# Nanobody mutations against an Hpt domain-containing protein

Target, an Hpt domain-containing protein from Hyphomicrobiales: MSAVSQQHFVSHPEPVTSLVFDEDHFARQTFGDFGLQQEIIALFLAQVDDARKALAAPMTTTAWRFMTHTLKGSAGAVGALRLAELAAGWELAGSPKDADMRLAILQQFESETAAFAAAARLYRN

Starting nanobody (VHH): QVQLVETGGGLVQTGGSLRLSCKASGRTSGAQVVGWFRQAPGKERDFVAKISYSSGTTTYADSVKGRFTISRDNASNMVYLLMNNLKPEDTAVYYCAAPTLKLVPPVGGLLGQYWGQGTQVTVSS

This is the structural model for those sequences.
């Protein structure tokens, strides 16, 4: 929407600049309860791992929509805004058309997951 | 589907005491944390106290520490806020609230909060 930048003549869209982890949002939603925070992060990372495994092979349109919609909702809820934005874009674009596209998607997902896991390190265990 | 109902508000003199009750019905019986918040006229909603079911930890805002006690009764699904040595600045609508834990496919996740309707506490000078 507000996509104008000093690089507007670049042929591909500007990168998403959303927060890796909106920790203030997460704290507000969990009332700062560390036990609840740990449980939610564990559940979310398990869902992320399920999505990563699904991306390793071709997916039907139905499976793609299920996975991307689930990931978008979960990521948004926990404050993983970059992952939520990534999943939203995937939902709109549809399943990858070939193995090269799927590999690129998987590499991007693994990078963003690692960034989130690092940002949420205090809540892991 | 989930309801939190506050009771116990009223008019009380400075130095007096009140006990607020929060009854959870529906699926909040397993809530991991319940909090009390208050909103004075013309002010934003402020944190008062919370109790974590998993850790047993209680936390209080500095302004009420030593005067207010939060407790729970798991058998009745009740959370209480005992307010002693009340001051005019404690006048507010008091709300109980609980976060939810909803990371479930295919919806993904919604971290929401359930709020009661509020109960008025008025402390006369």
């Amino acid at each position: 929407m507000s996509a104008v930048s000093q690089q507007h003549f670049v042929s591909h869209p500007e990168p998403v600049t959303s927060l890796v982890f909106d920790e203030d949002h997460f704290a507000r939603q969990t009332f700062g309860d560390f036990g609840l925070q740990q449980e939610i992060i564990a559940l979310f990372l398990a869902q992320v791992d399920d999505a990563r495994k699904a991306l390793a092979a071709p997916m039907t349109t139905t499976a793609w929509r299920f996975m991307t919609h689930t990931l978008k909702g979960s990521a948004g809820a926990v404050g993983a805004l970059r992952l939520a934005e990534l999943a939203a874009g995937w939902e709109l674009a549809g399943s990858p058309k070939d193995a090269d596209m799927r590999l690129a998607i998987l590499q991007q997902f693994e990078s963003e997951t690692a960034a989130f896991a690092a940002a949420a390190r205090l809540y892991r265990n | 589907q989930v309801q939190l109902v506050e009771t116990g508000g009223g008019l009380v003199q400075t130095g007096g005491s009140l006990r607020l009750s929060c009854k959870a019905s529906g699926r909040t019986s397993g809530a991991q944390v319940v909090g009390w918040f208050r909103q004075a006229p013309g002010k934003e909603r402020d944190f008062v106290a919370k109790i974590s079911y998993s850790s047993g930890t209680t936390t209080y805002a500095d302004s009420v520490k030593g005067r207010f006690t939060i407790s729970r009764d798991n058998a009745s699904n009740m959370v209480y806020l005992l307010m002693n040595n009340l001051k005019p600045e404690d006048t507010a609508v008091y709300y109980c609230a609980a976060p939810t834990l909803k990371l479930v496919p295919p919806v993904g996740g919604l971290l929401g909060q359930y709020w009661g309707q509020g109960t008025q506490v008025t402390v006369s000078s």

The site is mostly helical. It includes a hydrophobic stretch (target Leu36, Ile40, Leu43 and Phe44), the polar Glu39, Gln47 and Asp50, and a second surface running from Phe66 to Val78. A target loop carries Phe31, Gly32 and Asp33. The starting binder surrounds this loop with residues from its framework and all three CDRs, while its long CDR3 lies across the helices.

Numbering is sequential along each chain, not by an antibody scheme. All structures and outcomes are computed rather than measured, with each effect drawn from a comparison of predicted interfaces. Every candidate is built on, and compared with, the current lead, initially the starting nanobody.

## Val33→Ile

Val33→Ile, in CDR1, underperforms in silico. The valine packs against target Phe31 and Asp33, whereas the isoleucine candidate has no reliable binding pose. One extra carbon may be more than this space accepts.

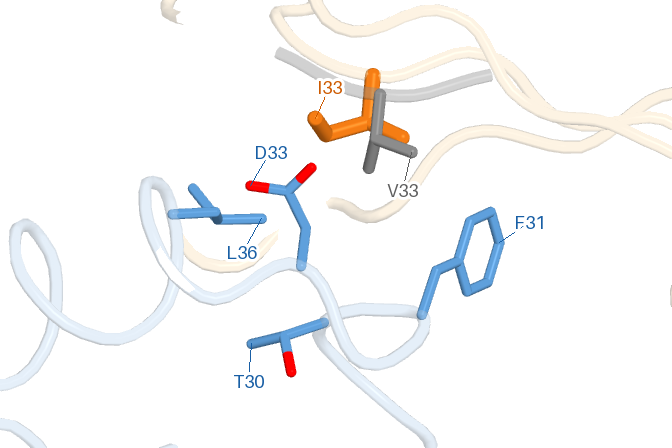
Val33→Ile near target Thr30, Phe31, Asp33 and Leu36, with the old side chain in gray, the new one in orange and target residues in blue. Throughout, dashed lines are the polar contacts of just the one model drawn; the description keeps to bonds found in a majority of the models.

## Ala98→Pro and Leu111→Phe

Together, these CDR3 mutations are predicted to destabilize the complex severely. Binder Ala98 only grazes target Phe31, while Leu111 rests against target Gln29, Ile40 and Ala77. The candidate's placement is uncertain. Proline restricts the backbone and phenylalanine adds a rigid ring, so either could be responsible.

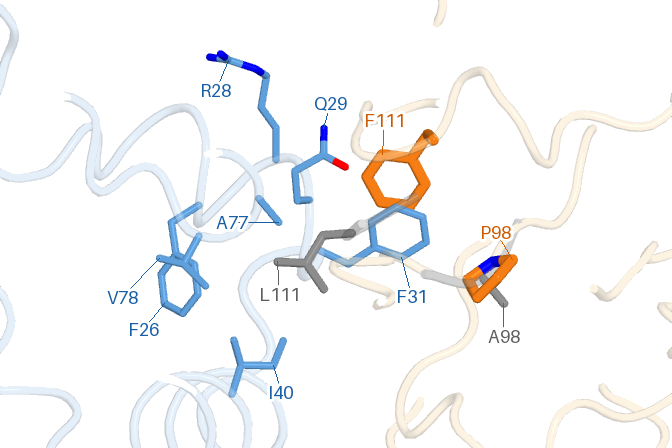
Leu111→Phe and Ala98→Pro, overlaid on the earlier pose near target Gln29, Phe31, Ile40 and Ala77.

## Val33→His

With Val33→His, predicted binding is greatly reduced. A polar ring replaces the compact group that meets target Phe31 and Asp33, and no dependable pose emerges. Both histidine and isoleucine are larger than valine, which suggests a size limit.

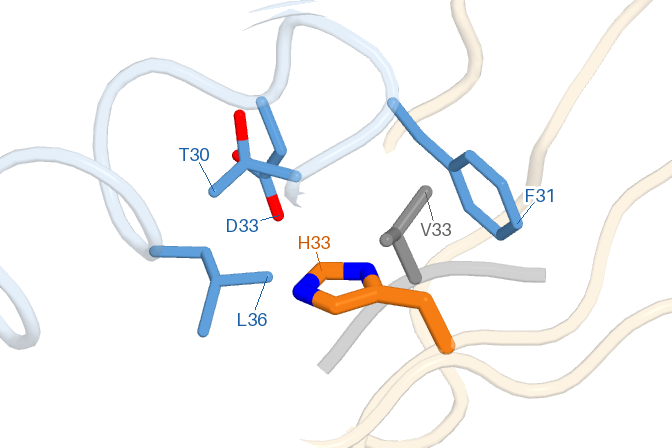
Val33→His beside target Thr30, Phe31, Asp33 and Leu36.

## Lys50→Met

The predicted effect of Lys50→Met, in CDR2, is strongly negative. The lysine hydrogen-bonds to the backbone of target Phe31 and Gly32. Methionine has similar reach but no amine to donate those bonds, which plausibly explains why the candidate cannot be placed with confidence.

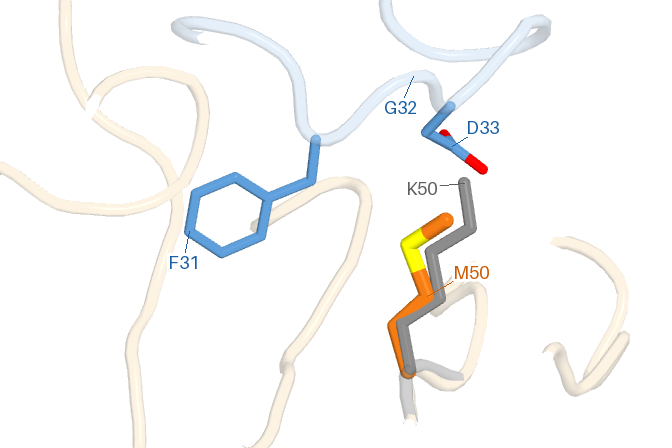
Lys50→Met, superimposed on the earlier pose with target Phe31, Gly32 and Asp33.

## Ala98→Tyr and Leu103→Phe

This CDR3 pair underperforms in silico. Binder Leu103 lies against target Leu43, Phe44 and Ser74, and its backbone bonds to Gln47; Ala98 has little contact. The new pose is unresolved. Two added aromatic rings may crowd the loop, though their effects cannot be separated.

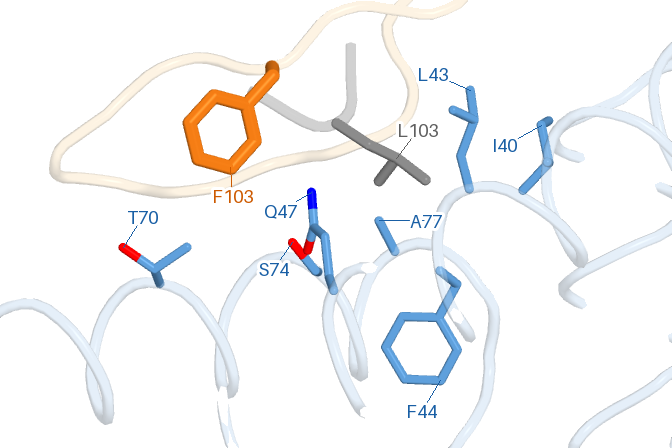
Leu103→Phe among target Leu43, Phe44, Gln47 and Ser74.

## Pro106→Leu and Leu111→Glu

Predicted binding is reduced when these two CDR3 mutations are combined. Binder Pro106 contacts target Phe66 and makes a backbone hydrogen bond to Thr70. Leucine could loosen that turn, while glutamate at 111 would bring charge near nonpolar target Ile40 and Ala77. Without a trustworthy pose, both explanations remain tentative.

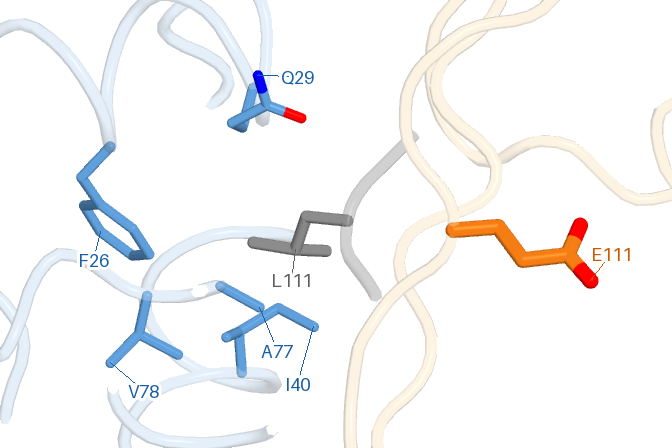
Leu111→Glu near target Gln29, Ile40, Ala77 and Val78.

## Gly112→Leu

Gly112→Leu, in CDR3, outperforms the starting design in silico and becomes the current lead. Glycine scarcely reaches target Gln29. Leucine packs against both Gln29 and Phe31 and adds a backbone hydrogen bond to Gln29, so better coverage of this edge probably helps.

The pose also shifts. Binder Lys50 trades its backbone bond with target Phe31 for a salt bridge to Asp33. Binder Val33 replaces Gln32 against target Leu36, and binder Phe47 replaces Ala97 against target Phe31.

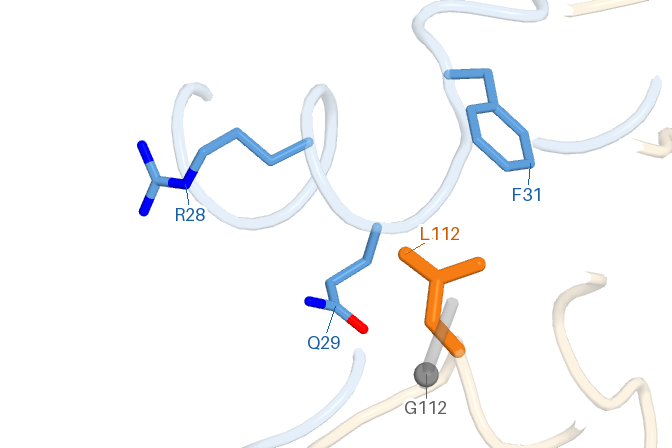
Gly112→Leu alongside target Arg28, Gln29 and Phe31.

## Ser52→Ala and Leu101→Arg

The predicted effect of Ser52→Ala in CDR2 with Leu101→Arg in CDR3 is negative. In this pose, serine and alanine alike only brush target Asp33. Arginine exchanges leucine's packing against target Glu39 and Ile40 for contact with Leu36 and a salt bridge to Glu39. Binder Gly109 also gains a backbone bond to target Ala77. The new bonds may not repay the lost packing, but the missing serine hydroxyl could matter too.

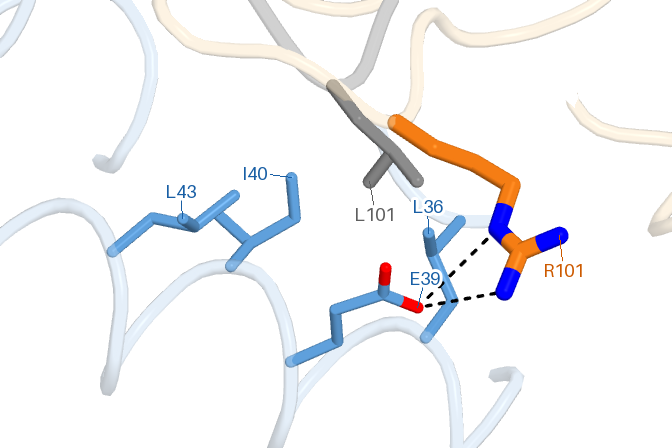
Leu101→Arg with target Leu36, Glu39, Ile40 and Leu43.

## Gly108→Val and Gly109→Val

These neighboring CDR3 mutations are predicted to stabilize the complex, and both enter the current lead. The glycines make only marginal contact beforehand. Val108 now packs against target Phe66 and Thr70, while Val109 meets target Leu43 and forms backbone hydrogen bonds with Gln47 and Ser74. The pair probably fills space and stiffens the loop.

The pose moves again, undoing several earlier exchanges. Binder Lys50 returns from target Asp33 to the Phe31 backbone, Ala97 regains target Phe31, and Pro99 picks up target Thr30.

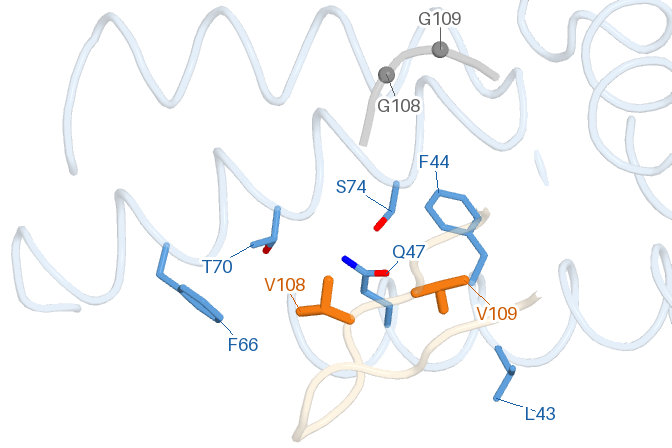
Gly108→Val and Gly109→Val, with the old binder laid onto the new pose, near target Leu43, Gln47, Phe66, Thr70 and Ser74.

## Ser52→Leu

Ser52→Leu underperforms by a wide margin in silico. In the current lead, this serine hydrogen-bonds to target Asp33. Leucine removes the hydroxyl and would put nonpolar bulk beside a carboxylate, a likely reason that no convincing pose is found.

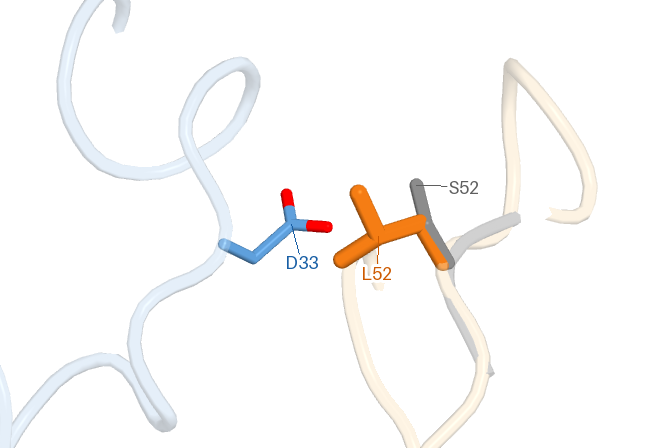
Ser52→Leu, overlaid on the earlier pose next to target Asp33.

## Gln32→Lys and Leu111→Asp

Predicted binding is sharply reduced by Gln32→Lys in CDR1 with Leu111→Asp. The glutamine packs against target Leu36 and hydrogen-bonds to Glu39, whereas lysine offers only a salt bridge to Glu39. Aspartate loses leucine's hold on target Gln29 and Ile40 and finds no lasting partner.

As the pose shifts, binder Val107 leaves target Asp50, and Val108 moves from target Phe66 and Thr70 to Leu43. One salt bridge appears to be poor compensation for so much lost packing.

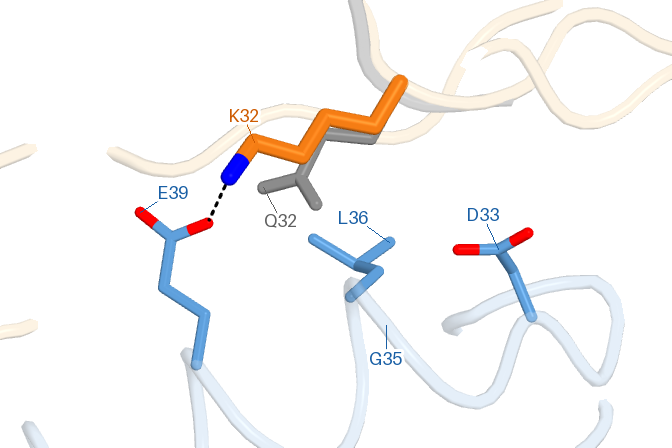
Gln32→Lys near target Asp33, Gly35, Leu36 and Glu39.

## Val107→Asn and Leu111→Arg

This CDR3 combination is predicted to destabilize the complex substantially. Binder Val107 sits against target Gln47 and Asp50, and Leu111 against Gln29 and Ile40. The candidate has no well-defined pose. Like the acidic replacements, arginine may suit the surface under position 111 poorly, but asparagine's share is unknown.

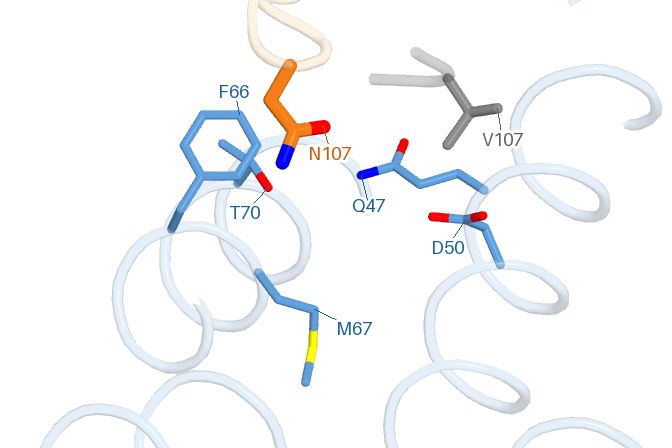
Val107→Asn, superimposed on the earlier pose near target Gln47, Asp50, Phe66 and Thr70.

## Leu101→Gln

Predicted binding is improved by Leu101→Gln, which joins the current lead. Leucine touches target Leu36, Glu39, Ile40 and Leu43. Glutamine keeps the packing against Glu39 and Ile40 and adds a hydrogen bond to Glu39. Elsewhere, binder Val109 gains target Phe44, and Leu111 gains target Ala77 and Val78.

Glutamine seems to suit this boundary between acidic and nonpolar surface. The earlier arginine also engages Glu39 but loses Ile40, although that candidate has a different background and a second mutation.

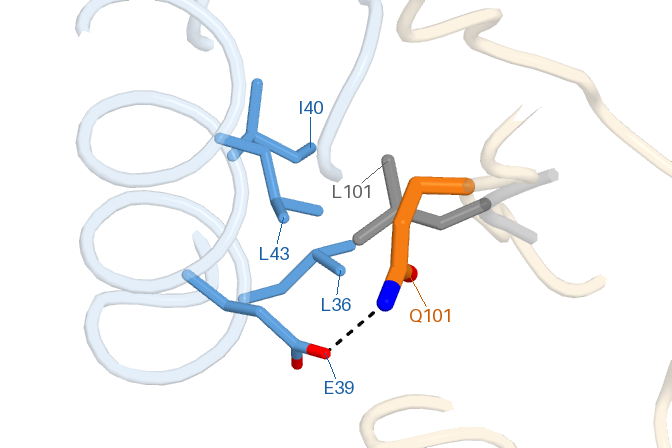
Leu101→Gln against target Leu36, Glu39, Ile40 and Leu43.

## Ala31→Ile and Val107→Arg

Ala31→Ile in CDR1 with Val107→Arg has a positive predicted effect, and both pass into the current lead. Binder position 31 has no persistent target contact before or after. Arginine replaces valine's packing against target Gln47 and Asp50 with contact to Ala46 and a salt bridge to Asp50.

Binder Gln101 gains target Leu43 and Pro106 gains target Phe66, while Val109 loses target Phe44. Charge pairing is a plausible cause of the improvement, but neither mutation is tested alone.

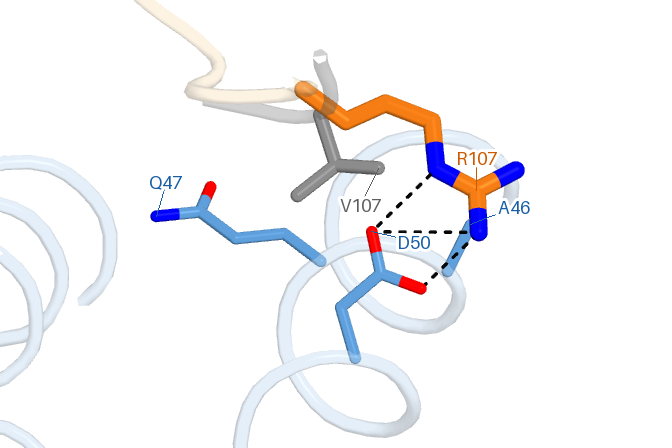
Val107→Arg beside target Ala46, Gln47 and Asp50.

## Pro99→Gly and Arg107→Ser

The candidate with these two CDR3 mutations underperforms badly in silico. Binder Pro99 nestles against target Thr30, Phe31 and Leu36, and Arg107 pairs with target Asp50. Glycine gives up the ring and its rigidity, while serine is short and uncharged. Either loss could explain the lack of a credible pose.

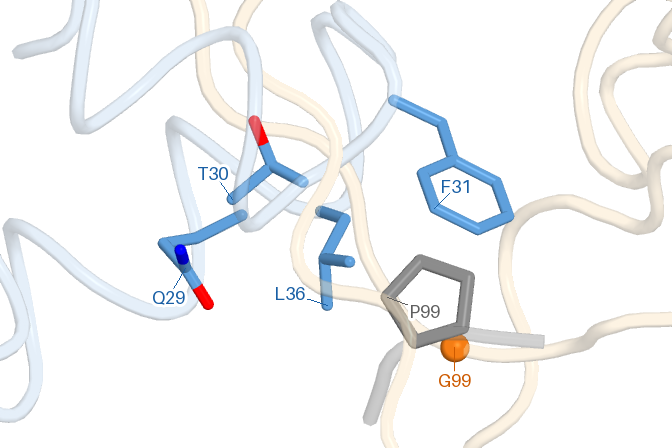
Pro99→Gly, overlaid on the earlier pose with target Gln29, Thr30, Phe31 and Leu36.

## Final design

The best design carries Ala31→Ile, Leu101→Gln, Val107→Arg, Gly108→Val, Gly109→Val and Gly112→Leu. It far outperforms the starting nanobody in silico, and its interface is predicted with confidence.

Final sequence: QVQLVETGGGLVQTGGSLRLSCKASGRTSGIQVVGWFRQAPGKERDFVAKISYSSGTTTYADSVKGRFTISRDNASNMVYLLMNNLKPEDTAVYYCAAPTQKLVPPRVVLLLQYWGQGTQVTVSS

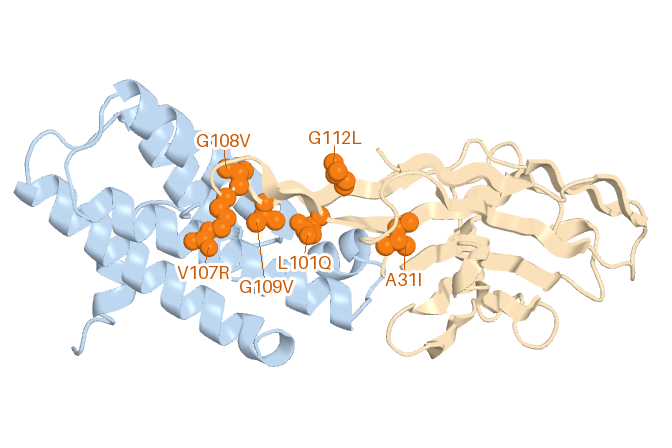
The whole final complex, with the target in pale blue, the binder in pale orange and side chains that differ from the start as orange spheres.

## What this target wants from a binder

The predictions favor a close fit around target Phe31, supplied by binder Val33, Phe37, Ala97 and Pro99. Binder Lys50 and Ser52 provide hydrogen-bond donors for the same loop's backbone and Asp33. Larger residues at 33 and nonpolar replacements at 50 or 52 are disfavored.

Across the helices, the predictions favor aliphatic side chains: binder Leu103 and Val109 on target Leu43, Val108 beside Pro106 on target Phe66, and Leu111 on target Ile40, Ala77 and Val78. Every candidate with a charged or aromatic residue at 111 underperforms, though always alongside a second mutation. Leucine is preferred to glycine at 112, even though it is not among the final pose's main contacts.

At the acidic edges, the predictions favor polar groups that also pack: binder Gln32 and Gln101 at target Glu39, and Arg107 at target Asp50. Both candidates that form a salt bridge to Glu39 also lose packing and underperform, so that trade looks best avoided.